The target is a head-tail adaptor protein: MTEADILATTYEDTVTVYRAFKDTLPGGESVFKSGLDGKVVYEDVECALSTHTGGKLQQSKSTAKTETTFCLFTRPEVDIQTNDFLVITHFGKKIEAVAGFPECMKSHNNIPVKLDKETV

The starting binder is an antibody Fv: VH: QITLKESGPTLVKPTQTLTLTCSFSGFSLSTFLVSVGWIRQPPGKALEWLALINGSNRKRHTTSLKTRLTISKDTSKNQVVLTMTNMDPVDTATYYCARMQQLPNHGYGGFDIWGQGTTVTVSS VL: ELVLTQPPSVSAAPGQKVTISCSGSSSDFSKNDLSWYQQLPGTAPKLLIYDDNKRESGIPDRFSGSKSGTSATLGITGLQTGDEADYYCGTYVVEQKQNVFGGGTELTVL

Folding the sequences together gives this model.
């Protein structure tokens, strides 16, 4: 059992990955399709959505704020690309997000994601 | 060499439950990227997809037959089992199992390897 | 639910080119990968084309696929009598969690 297999036993979320593509209309025109209109590259792939609290303090105020970074952990063979549109199922809720630049490792990928607050 | 082979009864009576086994070799059904599905074809008719299961145990069933179909796998035996309840003469068909792979970066690759099929007749 | 429509039959002479169409009933057609299958008489289907236009290993380059909008085409050049078969298009529709096949096209080589 590889380290990737062991880590994947902890993945309790799923993700469906949409990728933008150029489509040709009947008149020969090209149209760019993205978001939920994109091509599905992966369906219901096991992953872990985590929050990563790190901070840049807000100066000039008596209160401090931290920035929350969201990351998606996947098996190493899952090839999510920058700007892929993601639909993540997390504790029964659907969360829409856009993938940042993946950090690819032998045991897993760590993909920063930007959540779409209008769909959460 | 990658092979799949269907096995089970060739004759069943109406109302009986059909159990078909797909035995395969040359690949593992162990990850989300690999699936085995069942497709049937009534004599002289078109292909009809029935069910699909992947290595992560995700299951899909054709909507019209969902309440009659059960699909399961035994990864250690390299087998996938389809159960179809309440058989009727209209279910007479050749039943195929086939592999589907999800291609990295490209989506689904279709059913790339098929078994030879097994013909099931439903008759009194 | 997405329906795939194919002509019931096509024919052409040996050595000629033929095309077989597959059209989808909704926009789900364009966003999901299309495959083409050949079924020779009395045999199981064989994958010809996947991912809209990619040939499966061992398939000669006289078979080709294209897809645009809600329409797709399987092209066969240099027709041989051994190409007489039924041809199916198929796709997995993620939003519906369904595999769908077309009704099939019978190719006759005259």
């Amino acid at each position: 059992m590889t380290e990737a297999d062991i880590l994947a036993t902890t993945y309790e979320d799923t993700v469906t990955v949409y990728r933008a593509f150029k489509d040709t209309l009947p008149g020969g025109e090209s149209v760019f399709k993205s978001g939920l209109d994109g091509k599905v590259v992966y369906e219901d792939v096991e992953c872990a959505l985590s929050t990563h609290t790190g901070g840049k303090l807000q100066q000039s105020k008596s209160t401090a704020k931290t920035e929350t970074t969201f990351c998606l952990f996947t098996r190493p063979e899952v090839d999510i690309q920058t700007n892929d549109f993601l639909v993540i199922t997390h504790f029964g809720k659907k969360i829409e997000a856009v993938a940042g630049f993946p950090e690819c490792m032998k045991s897993h990928n760590n993909i920063p994601v930007k959540l779409d607050k209008e769909t959460v | 060499q990658i092979t799949l082979k269907e096995s089970g009864p060739t004759l069943v009576k109406p109302t009986q439950t059909l159990t078909l086994t797909c035995s395969f070799s040359g690949f593992s059904l162990s990850t989300f990227l690999v699936s085995v599905g069942w497709i049937r074809q009534p004599p002289g008719k078109a292909l009809e997809w029935l069910a699909l299961i992947n290595g992560s145990n995700r299951k899909r069933h054709t909507t019209s037959l969902k309440t009659r179909l059960t699909i399961s796998k035994d990864t250690s035996k390299n087998q996938v089992v389809l159960t179809m309840t309440n058989m009727d003469p209209v279910d007479t068909a050749t039943y195929y199992c086939a592999r589907m792979q999800q291609l990295p970066n490209h989506g689904y690759g279709g059913f790339d390897i098929w078994g030879q099929g097994t013909t099931v007749t439903v008759s009194s | 639910e997405l329906v795939l429509t194919q002509p019931p039959s096509v024919s052409a002479a040996p050595g000629q080119k033929v095309t077989i169409s597959c059209s989808g009933s909704s926009s789900d057609f364009s966003k999901n990968d299309l495959s083409w299958y050949q079924q020779l008489p009395g045999t199981a289907p064989k994958l010809l084309i996947y991912d809209d236009n990619k040939r499966e290993s061992g398939i000669p380059d006289r078979f080709s696929g294209s897809k645009s909008g809600t329409s797709a085409t399987l092209g066969i050049t240099g027709l041989q009598t051994g190409d007489e078969a039924d041809y199916y298009c198929g796709t997995y529709v993620v939003e519906q969690k369904q595999n769908v096949f077309g009704g099939g096209t019978e190719l006759t080589v005259l």

The site is a stretch of strands and loops rich in acidic residues, including Glu43, Asp44, Glu46 and Asp79. It also offers a positive charge at Lys39 and nonpolar surface at Tyr42, Val45 and Val78. Binder residues are marked heavy or light and numbered sequentially along each chain; unmarked residues belong to the target. All structures and binding effects here are computed rather than measured, so they may be mistaken.

Light K31M replaces a CDR-L1 lysine that hydrogen-bonds to the Leu36 backbone and rests against Asp37. Does it make the starting binder stickier?

Prediction: No, about equally sticky. Methionine keeps the Asp37 contact but loses the hydrogen bond, while heavy Asn105 gains one to Gln81. The lysine's charge seems dispensable, and the starting design remains the current lead.

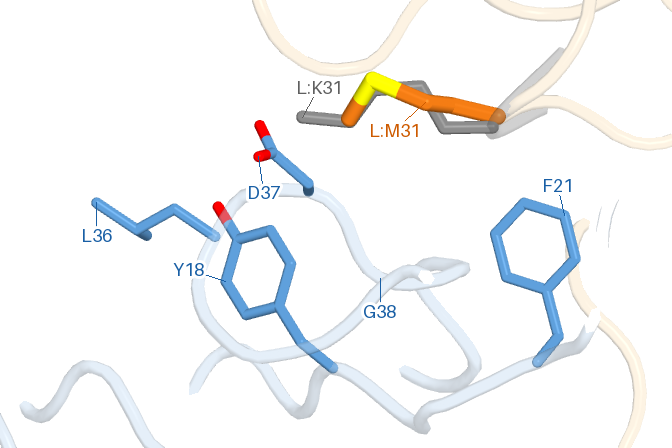
Light K31M near Leu36 and Asp37, with the old side chain gray, the new one orange and target residues blue. Dashes in these pictures mark polar contacts in a single prediction; the text goes by what most predictions agree on, which may be fewer bonds.

Heavy Arg60 forms salt bridges with Glu43 and Asp44, heavy Asn105 hydrogen-bonds to Asp79, and heavy Gly107 grazes Val40 and Val41. What happens to affinity with heavy R60H/N105Y/G107F?

Prediction: Affinity falls sharply. The mutant cannot be placed reliably on the target, so no contacts explain the loss. Lost charge and added bulk in CDR-H3 are both possible causes.

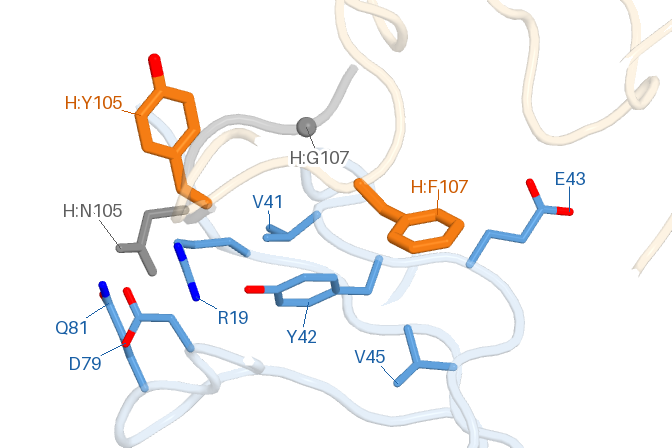
Heavy N105Y/G107F with Val41, Tyr42 and Asp79.

Suppose heavy S56K and light E95T/K97R are introduced. The old residues only brush the target: heavy Ser56 at Glu46, light Glu95 at Tyr18 and Leu36, and light Lys97 at Glu43. What happens to binding?

Prediction: It likely improves, and this mutant becomes the current lead. Heavy Lys56 lies against Glu46, light Arg97 skims Glu43 and Asp44, and light Thr95 has no lasting contact. CDR-L1 gains hydrogen bonds to Asp23 and the Val40 backbone. A more positive binder plausibly suits this acidic surface, though no single edit can be credited.

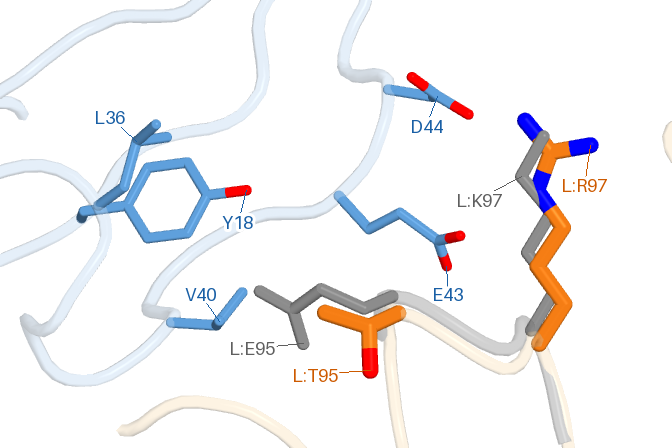
Light E95T/K97R with Tyr18, Leu36, Glu43 and Asp44.

Heavy Phe32 in CDR-H1 nestles among Val45, Glu46, Arg75, Glu77 and Val78. Light Lys31 contacts Leu36, Asp37 and Val40, and light Asp33 pairs with Lys39. What is the consequence of heavy F32R with light K31Y/D33E?

Prediction: Greatly reduced binding. No trustworthy pose emerges, so the cause is uncertain. Putting a charge where an aromatic ring meets valines may contribute.

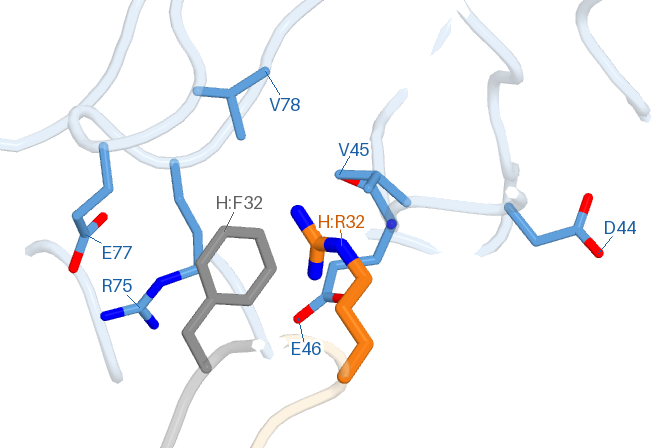
Heavy F32R laid onto the earlier design's pose, beside Val45, Arg75 and Val78.

Light Tyr92 in CDR-L3 touches Glu43 and hydrogen-bonds to it. What is the effect of light Y92R?

Prediction: Positive. Arginine forms a salt bridge with Glu43, and this charge pairing probably explains the gain. Heavy Gln102 moves its hydrogen bond from the backbone of Val41 to that of Glu43, while heavy Arg58 and heavy Arg60 give up bonds to Glu43. This mutant becomes the current lead.

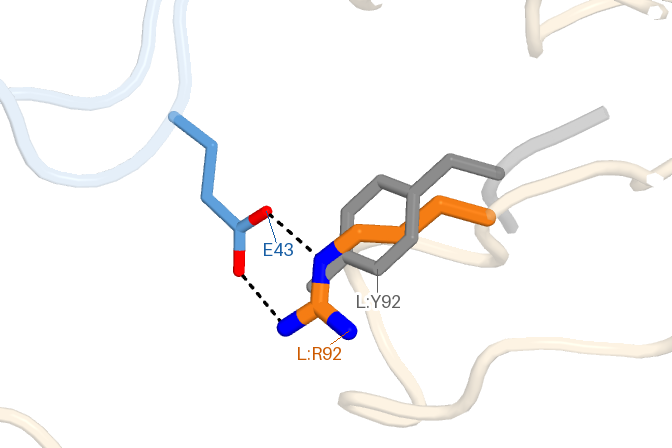
Light Y92R beside Glu43.

Heavy Asn105 now hydrogen-bonds to Arg19 and Asp79, heavy Tyr108 hydrogen-bonds to Glu43, and light Asp51 just reaches Lys39. How does heavy N105D/Y108K with light D51W compare with the current lead?

Prediction: It probably underperforms. None of the new residues holds a stable contact, although heavy Leu33 picks up Val45. The lost CDR-H3 hydrogen bonds are a likely cost, and Asp79 may repel the incoming aspartate.

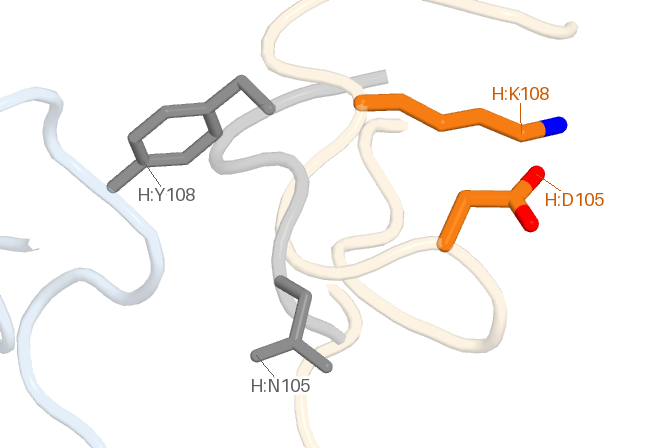
Heavy N105D/Y108K, with the old binder laid onto the new pose and no target residue near enough to draw.

Light R92H replaces the arginine that pairs with Glu43. Does it make the binder stickier?

Prediction: No, less sticky. Histidine still touches and hydrogen-bonds to Glu43, and light Arg97 gains a salt bridge to Asp44. Mostly neutral histidine, like tyrosine before it, seems a poorer partner for the carboxylate than arginine.

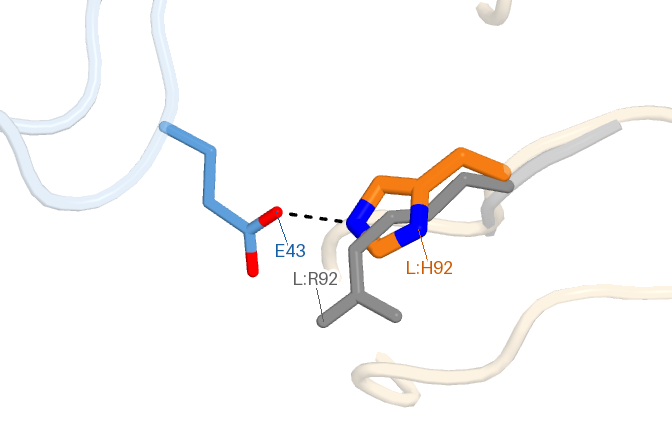
Light R92H beside Glu43.

Light Ser30 hydrogen-bonds to Asp23, light Arg92 pairs with Glu43, and light Thr95 grazes Tyr18. What happens to affinity with light S30V/R92N/T95Y?

Prediction: Affinity falls steeply. Light Val30 leans on Phe21, light Asn92 hydrogen-bonds to Glu43, and light Tyr95 finds no steady partner. New contacts elsewhere apparently cannot offset losing the salt bridge, the Asp23 bond and a backbone bond from light Gly69 to Thr24.

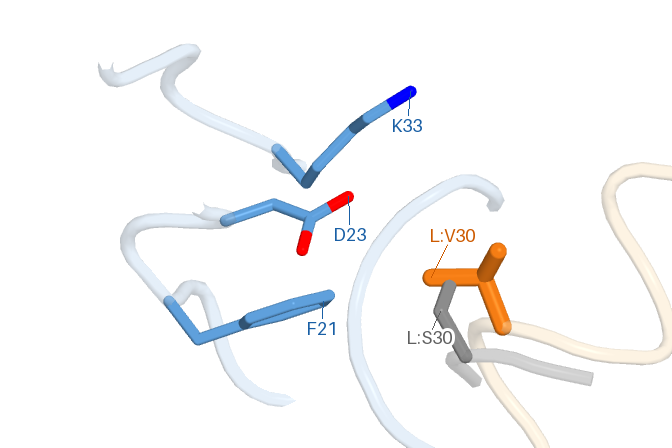
Light S30V with Phe21, Asp23 and Lys33.

Suppose heavy F32V/Q102R/N105Y is introduced. It replaces the ring between Val45 and Val78, the glutamine bonded to the Glu43 backbone, and the asparagine bonded to Arg19 and Asp79. What happens to binding?

Prediction: It probably weakens a great deal. Heavy Val32 reaches only Val45 and Glu46, heavy Arg102 hardly meets Glu43, and heavy Tyr105 settles against Glu77 and Val78. Reduced packing and lost hydrogen bonds may both matter.

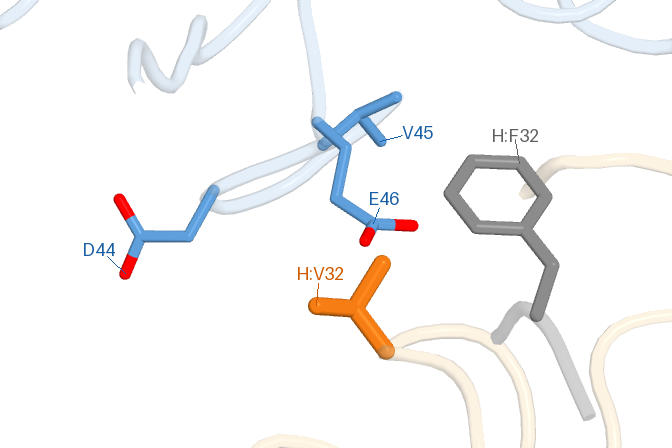
Heavy F32V near Asp44, Val45 and Glu46, with the old binder laid onto the new pose.

Heavy Arg60 forms a salt bridge with Asp44, as light Asp33 does with Lys39, while heavy Leu103 brushes Val41. What is the consequence of heavy R60L/L103F with light D33E?

Prediction: Greatly reduced binding, with no dependable pose to interpret. Both mutants containing light D33E fare badly, hinting that side-chain length matters beside Lys39, but each carries other edits.

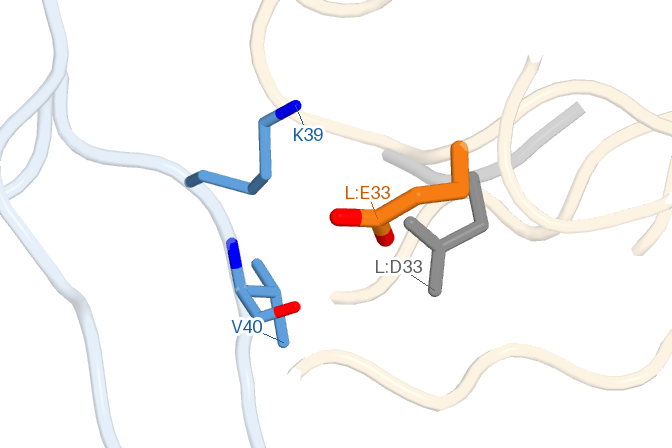
Light D33E with Lys39 and Val40.

Light Lys31 bonds to the Leu36 and Val40 backbones and touches Asp37, light Asp51 skims Lys39, and light Arg92 pairs with Glu43. What is the effect of light K31N/D51S/R92V?

Prediction: Neutral, so the current lead stays. Light Asn31 keeps the lysine's contacts and adds a bond to the Gly38 backbone. Light Ser51 sits clear of the target, and light Val92 scarcely reaches Glu43. New salt bridges from heavy Arg60 to Glu43 and light Arg97 to Asp44 may help make up for the missing arginine.

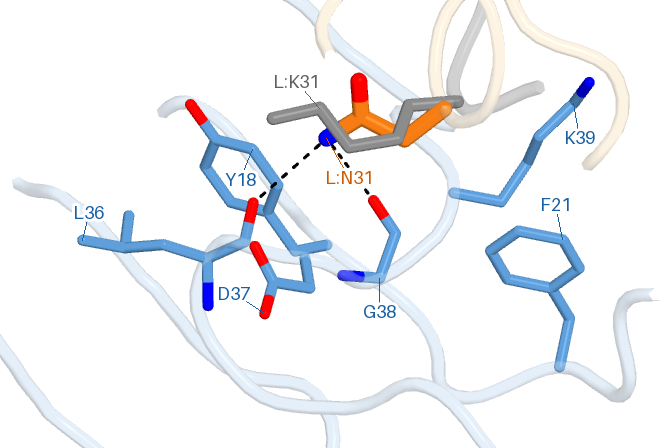
Light K31N with Leu36, Asp37 and Gly38.

Heavy Gln102 bonds to the Glu43 backbone, heavy Pro104 lightly touches Tyr42 and Glu77, and light Asp33 pairs with Lys39. How does heavy Q102Y/P104R with light D33L compare with the current lead?

Prediction: It probably underperforms by a wide margin. Heavy Tyr102 hydrogen-bonds to Glu43, heavy Arg104 makes no lasting contact, and light Leu33 touches Lys39 without balancing its charge. Heavy Asn105 also loses its hydrogen bonds, suggesting that CDR-H3 is disturbed.

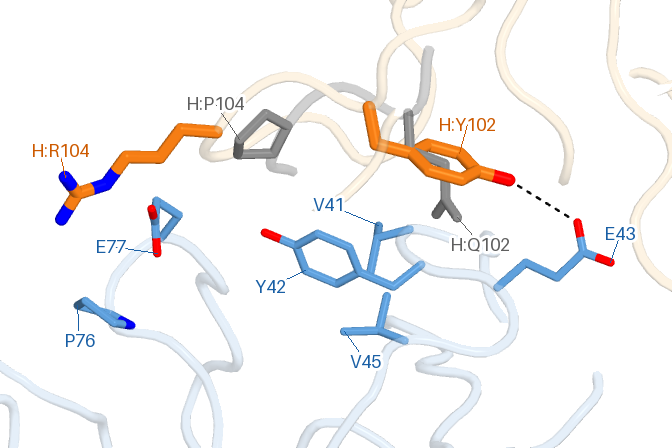
Heavy Q102Y/P104R with Tyr42, Glu43 and Glu77.

Heavy Arg58 forms a salt bridge with Asp44, heavy Gln102 holds the Glu43 backbone, and heavy Gly107 bonds backbone to backbone with Val41. Does heavy R58S/Q102G/G107I make the binder stickier?

Prediction: No, far less sticky. These bonds all disappear, as do those of heavy Asn105. Heavy Ser58 and heavy Ile107 merely graze their partners, and heavy Gly102 loses touch. Branched isoleucine may prevent the close approach that glycine allows.

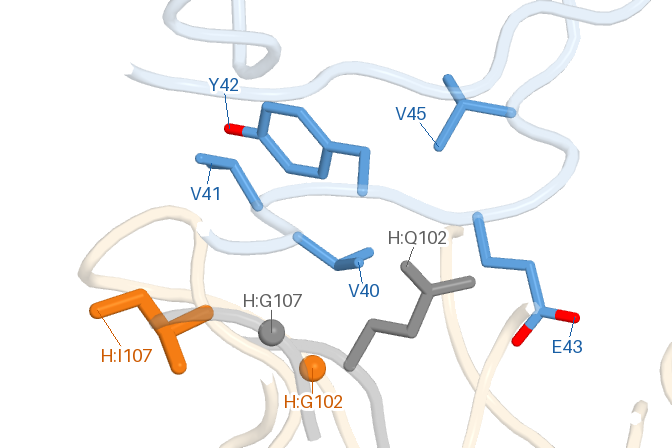
Heavy Q102G/G107I with Val41, Tyr42 and Glu43.

Heavy Phe32 covers the patch around Val45 and Val78, heavy Tyr108 hydrogen-bonds to Glu43, and light Lys31 lies along Leu36, Asp37 and Val40. What happens to affinity with heavy F32V/Y108P and light K31R?

Prediction: Affinity holds about steady, and the current lead is kept. Heavy Val32 touches Asp44, Val45 and Glu46, heavy Pro108 meets Glu43 without a hydrogen bond, and light Arg31 adds Phe21 to the lysine's contacts. The contacts do not clearly explain why losing both rings is tolerated.

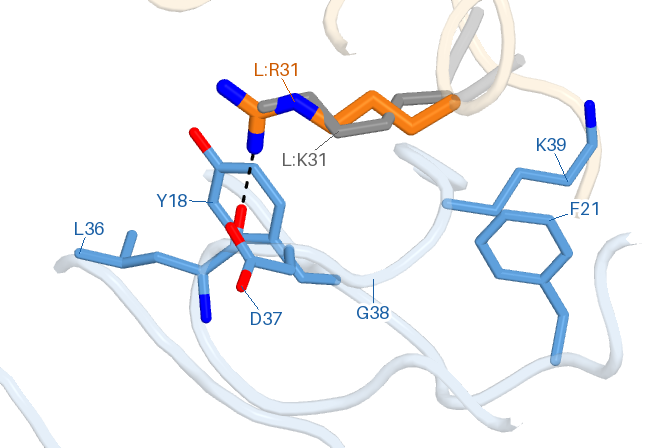
Light K31R with Phe21, Leu36 and Asp37.

Suppose heavy F32Q alone is introduced, replacing the ring that touches Val45, Glu46, Arg75, Glu77 and Val78. What happens to binding?

Prediction: It probably weakens greatly. Glutamine retains only Val45 and Glu46. Valine also gives up the rest yet is tolerated in one combination, so glutamine's polarity may matter as well as the lost packing.

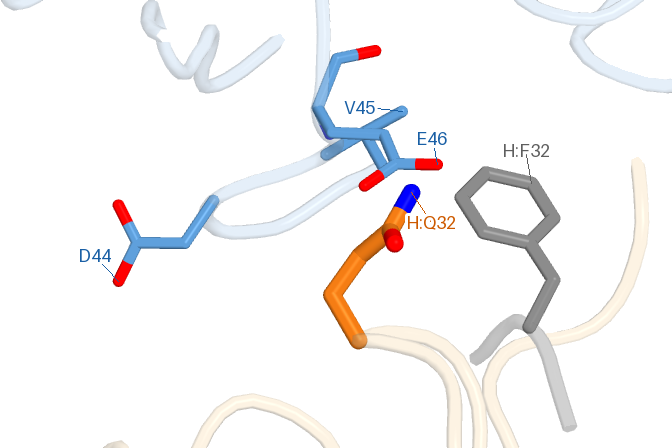
Heavy F32Q near Asp44, Val45 and Glu46, with the old binder laid onto the new pose.

Heavy Gln102 and light Arg92 both hold Glu43, and light Ser30 hydrogen-bonds to Asp23. What is the consequence of heavy Q102G with light S30G/R92L?

Prediction: Much reduced binding. Heavy Gly102 has no stable contact, light Gly30 brushes Phe21, and light Leu92 only skims Glu43. Salt bridges from heavy Arg60 to Glu43 and light Asp51 to Lys39 return, but seemingly cannot replace the lost polar bonds.

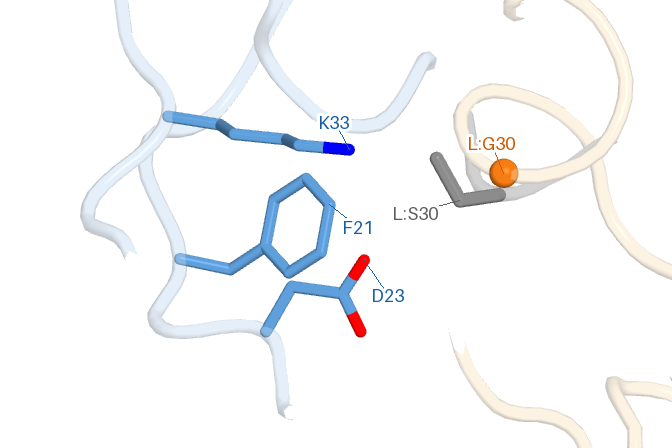
Light S30G with Phe21, Asp23 and Lys33.

Heavy Ser30 has no regular contact with the target, heavy Arg60 pairs with Asp44, and light Lys31 contacts Leu36, Asp37 and Val40. What is the effect of heavy S30N/R60Y with light K31S?

Prediction: Positive, making this mutant the current lead. Heavy Asn30 stays out of contact, and heavy Tyr60 hydrogen-bonds to Asp44. Light Ser31 bonds to the Asp37 and Gly38 backbones and keeps the Val40 bond. Elsewhere, heavy Leu33 meets Tyr42, heavy Arg58 meets Thr14, and light Arg97 bonds to Thr16. A small hydroxyl side chain may fit the target's loop well, though the edits cannot be separated.

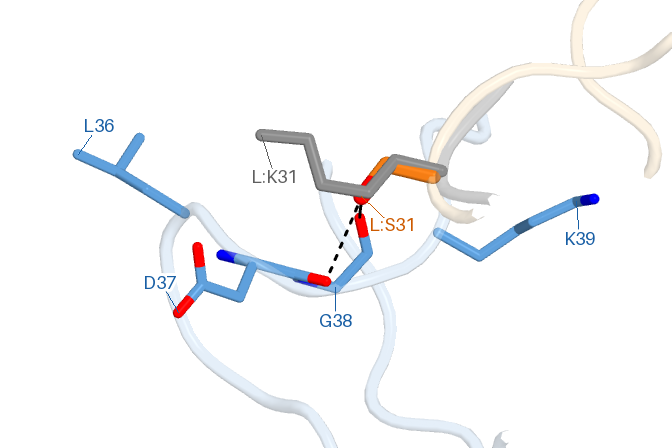
Light K31S with Leu36, Asp37, Gly38 and Lys39.

This last mutant is the best overall and is predicted to bind far better than the start. It carries heavy S30N/S56K/R60Y and light K31S/Y92R/E95T/K97R.

Its sequence is: VH: QITLKESGPTLVKPTQTLTLTCSFSGFSLNTFLVSVGWIRQPPGKALEWLALINGKNRKYHTTSLKTRLTISKDTSKNQVVLTMTNMDPVDTATYYCARMQQLPNHGYGGFDIWGQGTTVTVSS VL: ELVLTQPPSVSAAPGQKVTISCSGSSSDFSSNDLSWYQQLPGTAPKLLIYDDNKRESGIPDRFSGSKSGTSATLGITGLQTGDEADYYCGTRVVTQRQNVFGGGTELTVL

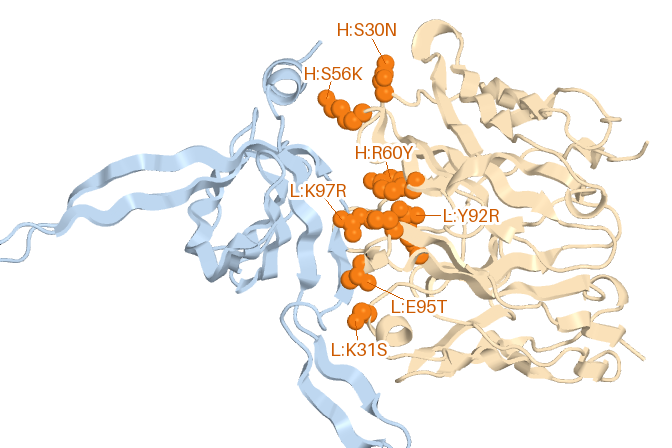
The final complex, with the target pale blue, the binder pale orange and side chains that differ from the start as orange spheres.

The predictions favor a binder that meets Glu43 and Asp44 with positive charge and hydrogen-bond donors. Arginine at light 92 has the clearest support. Lysine at heavy 56, tyrosine at heavy 60 and arginine at light 97 belong to favorable combinations, as does serine at light 31, a tolerant position facing the backbone around Gly38. Heavy 32 appears to want a nonpolar side chain, with phenylalanine spanning Val45 and Val78.

They also favor keeping light Asp33 opposite Lys39, and heavy Gln102, heavy Asn105 and heavy Gly107 bonded to Glu43, Asp79 and Val41, respectively. Every mutant altering one of these is predicted to bind worse, although none is tested alone. The things to avoid are a polar residue at heavy 32, bulk at heavy 107, and removing a bond to Glu43 without compensation elsewhere.